# Fitting a nanobody to a DUF2249 protein

Covering a protein surface means taking away its water. That suits greasy side chains, but charges and backbone groups need new partners in return. Our site, on a DUF2249 domain-containing protein from Bacillota, poses both problems at once: methionine and aromatic rings sit among acidic and basic residues, spread over helix, strand and loop.

The target: MELDNRGLEPPEPMVRILTALKHLGDGEYILAHNDREPMFLYPRLDEMGYVYRAELQEDGSCLIAIRKPHGGETRP

The starting binder, a 118-residue nanobody: QVQLQESGGGLVQPGGSLRLSCAASGSSFRLHKFGWYRQVPGKERELVATISTRGGTEFADSARGRFTISRGNAKNTVYLQMNNLKPEDTAVYYCWSFRGPRWSRGTWGQGTQVTVSS

Predicted complex (target, then binder):
């Protein structure tokens, strides 16, 4: 699932990501494109047990990919 | 994997200063970004400051101008210098680390208490 969050005002980018995560199945991932790196989102993802990667773009925007962990990537 | 241990917290009067340290053990210190977050009981953790792999820094509005973040690569340690402390800075301060290009999650320290009181 891809989300283009650029141009949206907080908290809309985070709400869209968290809502999409509620329906995320095994083997699926979210790719979000935000105006900036979502530093306040990471604690939420860590608490929920997701894994993610973030790639800062040359224009200052950020691509964040989020999925459920494979076995062994996170603790219960 | 990186393990994080904070130190340097304590009781300080308003207007005072503290320097927090986050000792990181494990490999690839230079490849990790780091951040300091803080949490008041009953509230969510809030961002205080971050430092990128290249040394770029960002600060929450509440910290800008009063706090400085730095990384000492020789000691595998991240520092948060806190000046002109206010009672609202009272919280448990957590070090956070993340290696962005690979699938992973953030690593958190155990936290260190900072109390700013008259």
């Amino acid at each position: 699932m891809e989300l283009d969050n650029r141009g949206l005002e907080p908290p809309e980018p985070m709400v869209r990501i968290l809502t999409a995560l509620k329906h995320l199945g095994d083997g699926e991932y979210i790719l979000a494109h935000n105006d900036r790196e979502p530093m306040f989102l990471y604690p939420r993802l860590d608490e929920m047990g997701y894994v993610y990667r973030a790639e800062l773009q040359e224009d200052g925007s950020c691509l964040i990919a989020i999925r459920k962990p494979h076995g062994g990537e996170t603790r219960p | 994997q990186v393990q994080l241990q904070e130190s340097g917290g304590g009781l300080v009067q308003p207007g005072g200063s503290l320097r927090l340290s986050c000792a990181a053990s494990g490999s690839s210190f230079r490849l990790h970004k780091f951040g300091w977050y803080r949490q008041v009981p009953g509230k969510e953790r809030e961002l205080v400051a971050t430092i990128s792999t290249r040394g770029g820094t960002e600060f929450a509005d509440s910290a800008r101008g009063r706090f400085t973040i730095s990384r000492g690569n020789a000691k595998n340690t991240v520092y948060l210098q806190m000046n002109n402390l206010k009672p609202e800075d009272t919280a448990v301060y957590y070090c956070w680390s993340f290696r962005g290009p690979r699938w992973s999650r953030g690593t958190w320290g155990q936290g260190t208490q900072v109390t700013v009181s008259s």

All structures and effects on binding here are a model's predictions, and none has been measured. Numbering runs sequentially along each chain and follows no antibody scheme.

The nanobody meets the target's helical stretch largely with framework residues, while its CDR3 loop lies along the strands. Each mutant is made from the best design so far, the current lead, and compared with it.

1. Upon W103Q, the complex is predicted to form far less readily. In the starting binder, Trp103 of CDR3 lies across the target's Val51, Tyr52, Arg53, Ala65, Ile66 and Arg67. With glutamine, the model cannot settle on a binding position. A small polar amide is probably a poor replacement for a broad ring on this patch.

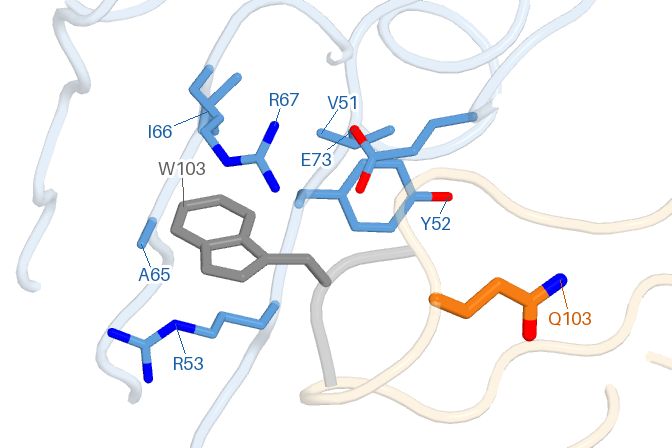
W103Q, laid onto the earlier design's pose near target Val51, Tyr52, Arg53 and Arg67, with the old side chain gray, the new one orange and the target blue. Dashes in these pictures mark polar contacts in a single prediction; the discussion ignores those that don't recur across predictions.

2. The F98L variant's affinity probably rises above the current lead's. Leucine rests against target Tyr52 from CDR3, as phenylalanine did, while a backbone hydrogen bond between binder Gly100 and target Ala54 disappears. These contacts do not explain the gain, though they suggest that a ring is unnecessary here. F98L is carried forward.

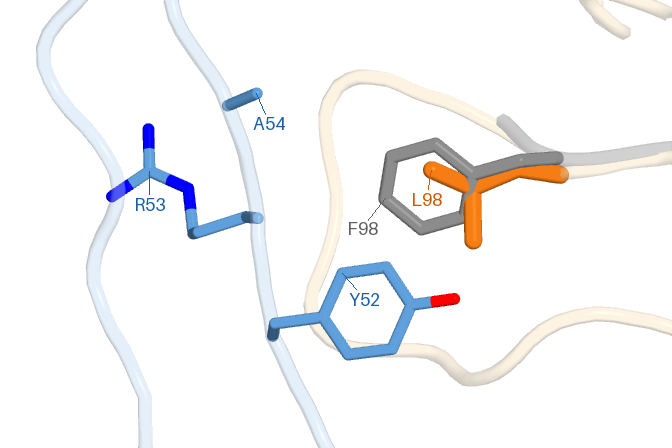
F98L beside target Tyr52, Arg53 and Ala54.

3. T50I+G106K is a large predicted loss for binding. Thr50, in CDR2, had touched target Met39, and the backbone of Gly106, in CDR3, had hydrogen-bonded to target Asp46 and Tyr52. The mutant has no reliable placement. Lysine may not fit where the backbone approaches so closely, but either substitution could be responsible.

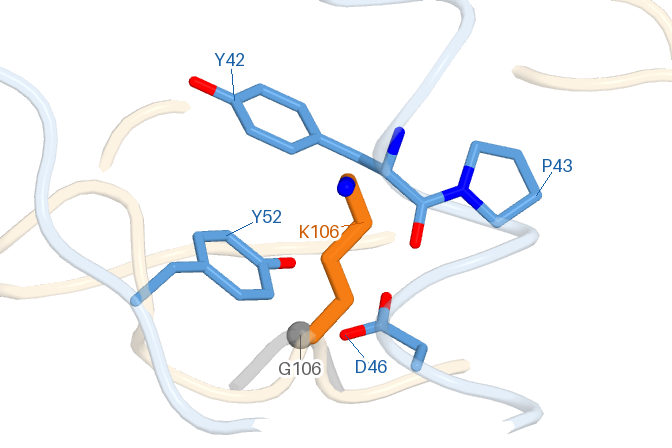
G106K, laid onto the earlier design's pose, with target Tyr42, Pro43, Asp46 and Tyr52.

4. The G100R+P101G variant is predicted to gain a great deal of affinity. CDR3 position 100, which had no consistent contact, now forms a salt bridge with target Glu37. Where proline only grazed target Arg53, glycine makes a backbone hydrogen bond to it. Binder Lys33, in CDR1 and already paired with Glu37, also settles against target Met39.

   Arginine supplies a complementary charge, and glycine may free the loop to deliver it, though their shares cannot be separated. Both join Leu98 in the current lead.

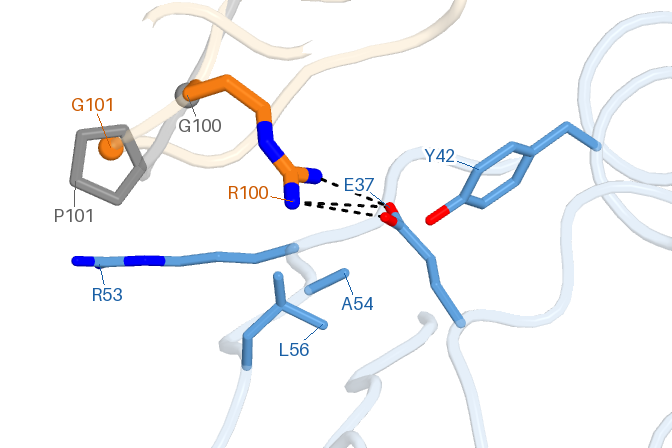
G100R+P101G with target Glu37, Tyr42, Arg53, Ala54 and Leu56.

5. In this model, S104I appears to leave the binder much worse at binding the target. Isoleucine keeps serine's backbone-to-backbone hydrogen bond with target Tyr52, but the binder loses both Arg100's salt bridge to Glu37 and Gly101's bond to Arg53. A bulkier side chain may disturb the shape of CDR3 several residues away.

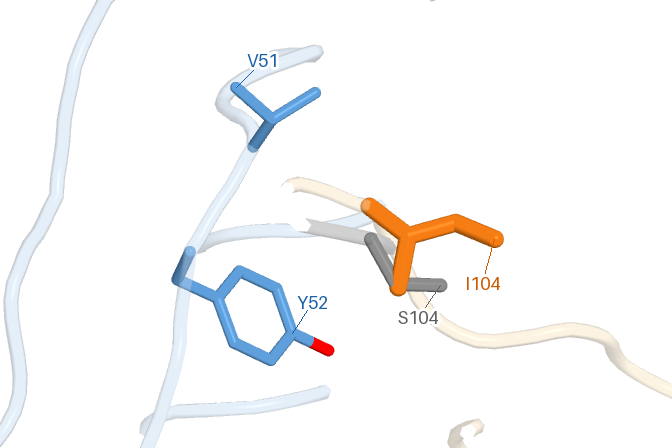
S104I next to target Val51 and Tyr52.

6. Upon G106F, the complex is expected to form much less readily. The new ring lies against target Tyr42 and Tyr52, and binder Arg105 also reaches Tyr52. However, position 106 loses its backbone bond to target Asp46, and binder Trp96 loses its hold on both Tyr42 and Asp46. The phenylalanine seems to buy its contacts by displacing more useful ones.

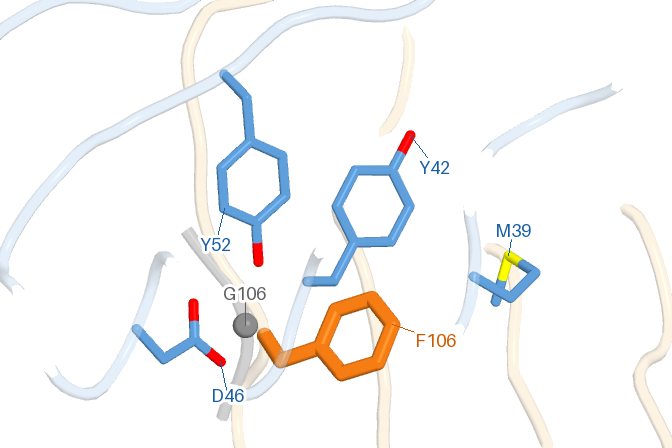
G106F among target Met39, Tyr42, Asp46 and Tyr52.

7. The T50Q+W103R variant's affinity probably sinks far below the current lead's. Gln50 still touches target Met39, but Arg103 covers only Val51 and Arg67 of the tryptophan's patch and brings positive charge close to target Arg53 and Arg67. Binder Lys33 and Trp96 leave Met39 as Glu58 arrives there, and Arg100's salt bridge breaks. Lost coverage and repulsion are plausible causes, although T50Q may contribute.

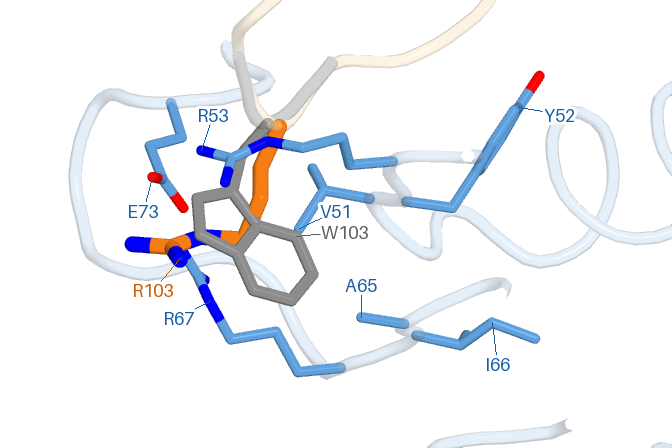
W103R with target Val51, Tyr52, Arg53, Ala65, Ile66 and Arg67.

8. K33R+S104F is a heavy loss for computed binding. Arg33 preserves the salt bridge to target Glu37 but lacks lysine's contact with Met39. Phe104 keeps the backbone bond to target Tyr52, while binder Arg100 and Gly101 lose their links to Glu37 and Arg53. The resemblance to S104I points toward bulk at 104, without clearing K33R.

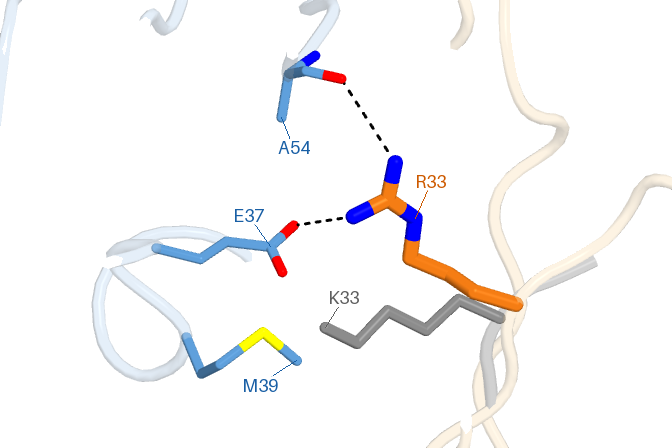
K33R near target Glu37, Met39 and Ala54.

9. The G101S+S104D variant loses affinity in the prediction. Ser101 merely brushes target Arg53 and Glu55, without glycine's backbone bond to Arg53. Asp104 retains the bond to target Tyr52. The loop may need glycine's flexibility, but the aspartate could also carry some of the cost.

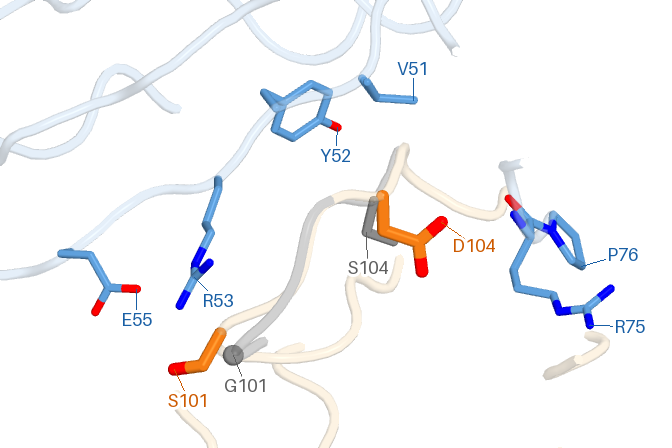
G101S+S104D with target Val51, Tyr52, Arg53 and Glu55.

10. In this model, W96N appears to weaken binding. Trp96, at the base of CDR3, covers target Met39 and Tyr42 and hydrogen-bonds to Asp46, whereas asparagine hardly reaches Asp46. Binder Leu98 and Arg105 pick up contacts with Tyr42 and Tyr52, respectively, and framework Leu47 loses target Phe40. Tryptophan probably suits this spot because it offers both a nonpolar face and a hydrogen-bond donor.

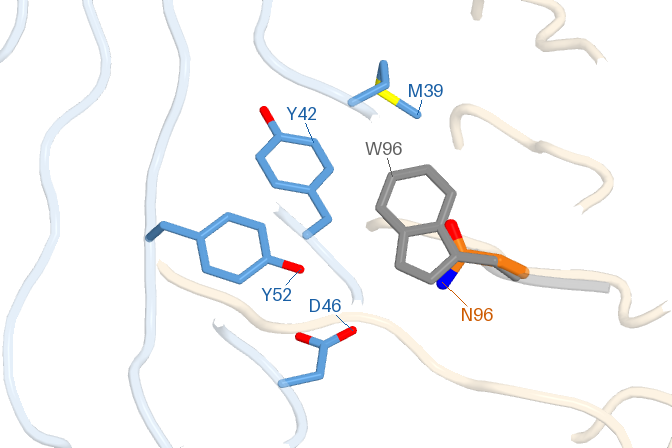
W96N facing target Met39, Tyr42, Asp46 and Tyr52.

11. Upon G101F, the modelled complex forms less readily. Phenylalanine only skims target Arg53, and the backbone bond goes, as it did with serine. Arg100's salt bridge also breaks, and binder Lys33 and Trp96 come off target Met39. With both a small and a large side chain losing that bond, this position likely needs a backbone shape that glycine adopts most easily.

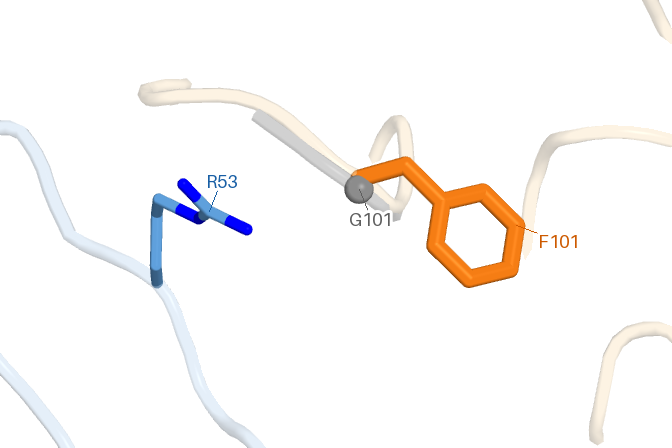
G101F beside target Arg53.

12. The S104V variant's affinity probably falls well below the current lead's. The backbone bond to target Tyr52 survives again, and binder Gly101 again loses its bond to Arg53. This time Arg100 keeps its salt bridge, so breaking it cannot be the whole explanation at 104. Serine's small size or its hydroxyl may help hold the loop in shape.

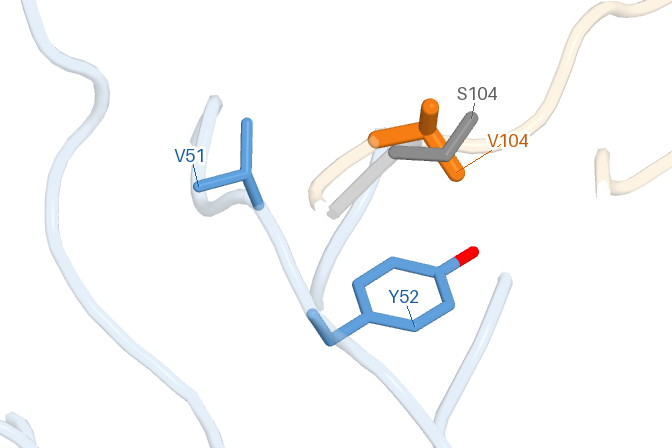
S104V next to target Val51 and Tyr52.

13. R100K+R102I is predicted to be roughly binding-neutral. Lys100 keeps the salt bridge with target Glu37 and adds a hydrogen bond to the backbone of Ala54. CDR3 position 102 makes only glancing contact with target Tyr52 and Arg53, before and after. Either positive side chain seems able to serve at 100, and the current lead stays.

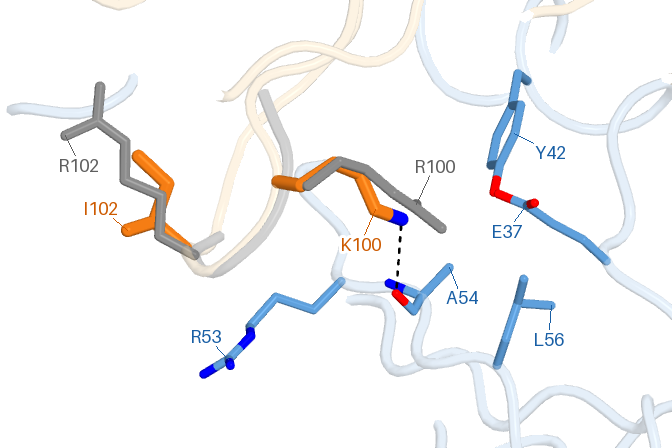
R100K+R102I with target Glu37, Tyr42, Arg53, Ala54 and Leu56.

14. The T50L variant is expected to lose affinity. Leucine extends threonine's contact with target Met39 to Tyr42. Binder Glu58 also reaches Met39, and Lys33 and Gly101 gain hydrogen bonds to target Ala54 and Glu55, respectively. Yet Lys33 and Trp96 lose Met39, and Arg100 loses Glu37, just as in the mutant carrying T50Q. A longer side chain at 50 may crowd its neighbors out.

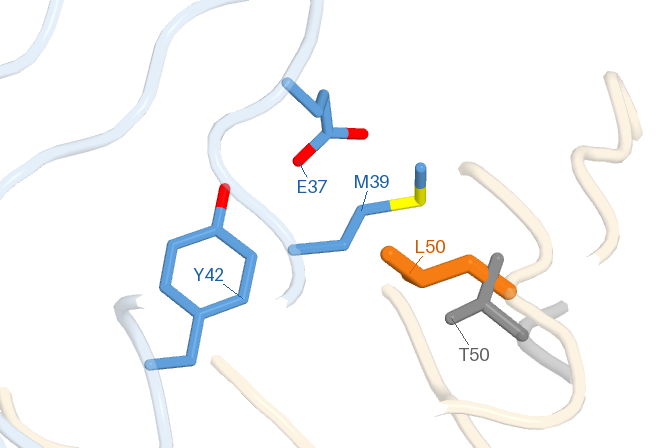
T50L near target Glu37, Met39 and Tyr42.

15. In this model, R102I appears to leave the binder about as good at binding as before. Like arginine, isoleucine just brushes target Tyr52 and Arg53, and it now grazes Pro76 too. The position seems to contribute little, which suggests that R100K was also close to neutral in the earlier pair. The current lead is unchanged.

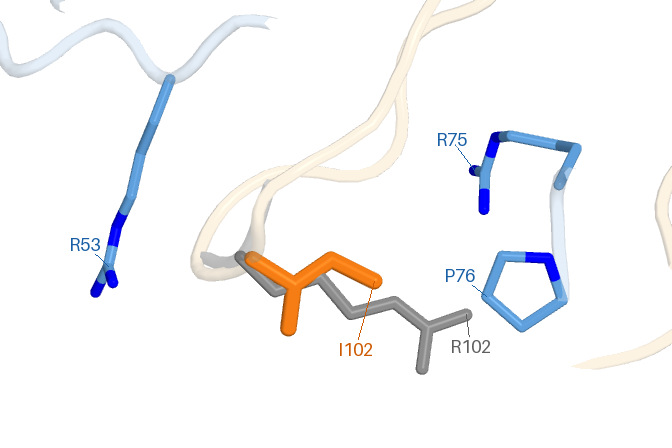
R102I with target Arg53, Arg75 and Pro76.

16. Upon K33Y+R100Y, the complex is predicted to form far less readily. Tyr33 touches and hydrogen-bonds to target Glu37, while Tyr100 rests on Ala54 and bonds to the backbone of Leu56. Both salt bridges to Glu37 are gone, as are the Met39 contacts of binder positions 33 and 96. Neutral rings seem unable to replace the positive charges, though the cost of each is unknown.

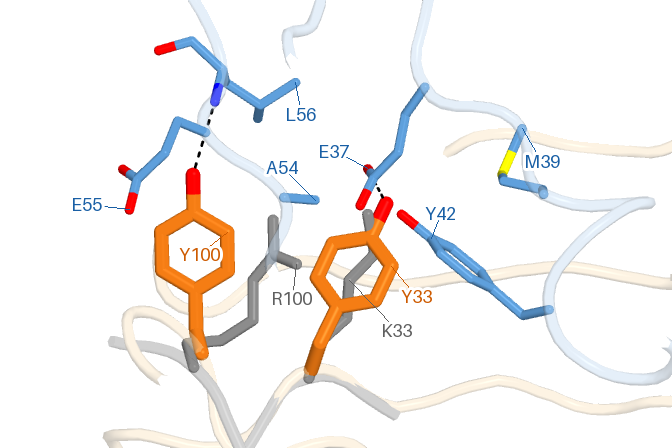
K33Y+R100Y with target Glu37, Met39, Ala54 and Leu56.

The best design overall is F98L+G100R+P101G, with a confidently modelled interface and far better predicted binding than the starting nanobody.

Its sequence: QVQLQESGGGLVQPGGSLRLSCAASGSSFRLHKFGWYRQVPGKERELVATISTRGGTEFADSARGRFTISRGNAKNTVYLQMNNLKPEDTAVYYCWSLRRGRWSRGTWGQGTQVTVSS

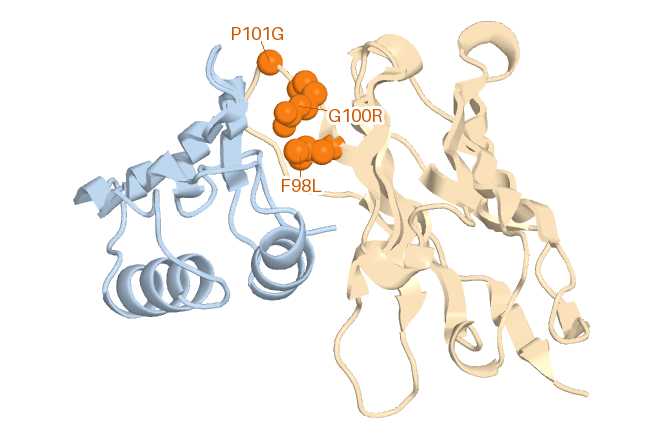
The whole final complex, with the target pale blue, the binder pale orange and the side chains that differ from the start as orange spheres.

So what does this target want? The predictions favor a tryptophan at binder position 103 to cover the strand patch, and another at 96 to span target Met39, Tyr42 and Asp46. They favor positive charge around target Glu37, from Lys33 and an arginine or lysine at 100. Against target Tyr52, leucine at 98 is preferred to phenylalanine. Framework Tyr37, Leu47 and Trp108 complete the cover of the helical stretch, and binder Glu44 pairs with target Arg44, although none of these was varied.

Elsewhere the predictions favor staying small: Gly101, Ser104 and Gly106, whose backbones hydrogen-bond to the target, and Thr50 beside Met39. Position 102 accepts either arginine or isoleucine. Avoid trading the tryptophans for polar side chains, putting positive charge at 103 beside the target's arginines, or enlarging the small residues, since added bulk tends to dislodge contacts that their neighbors already make.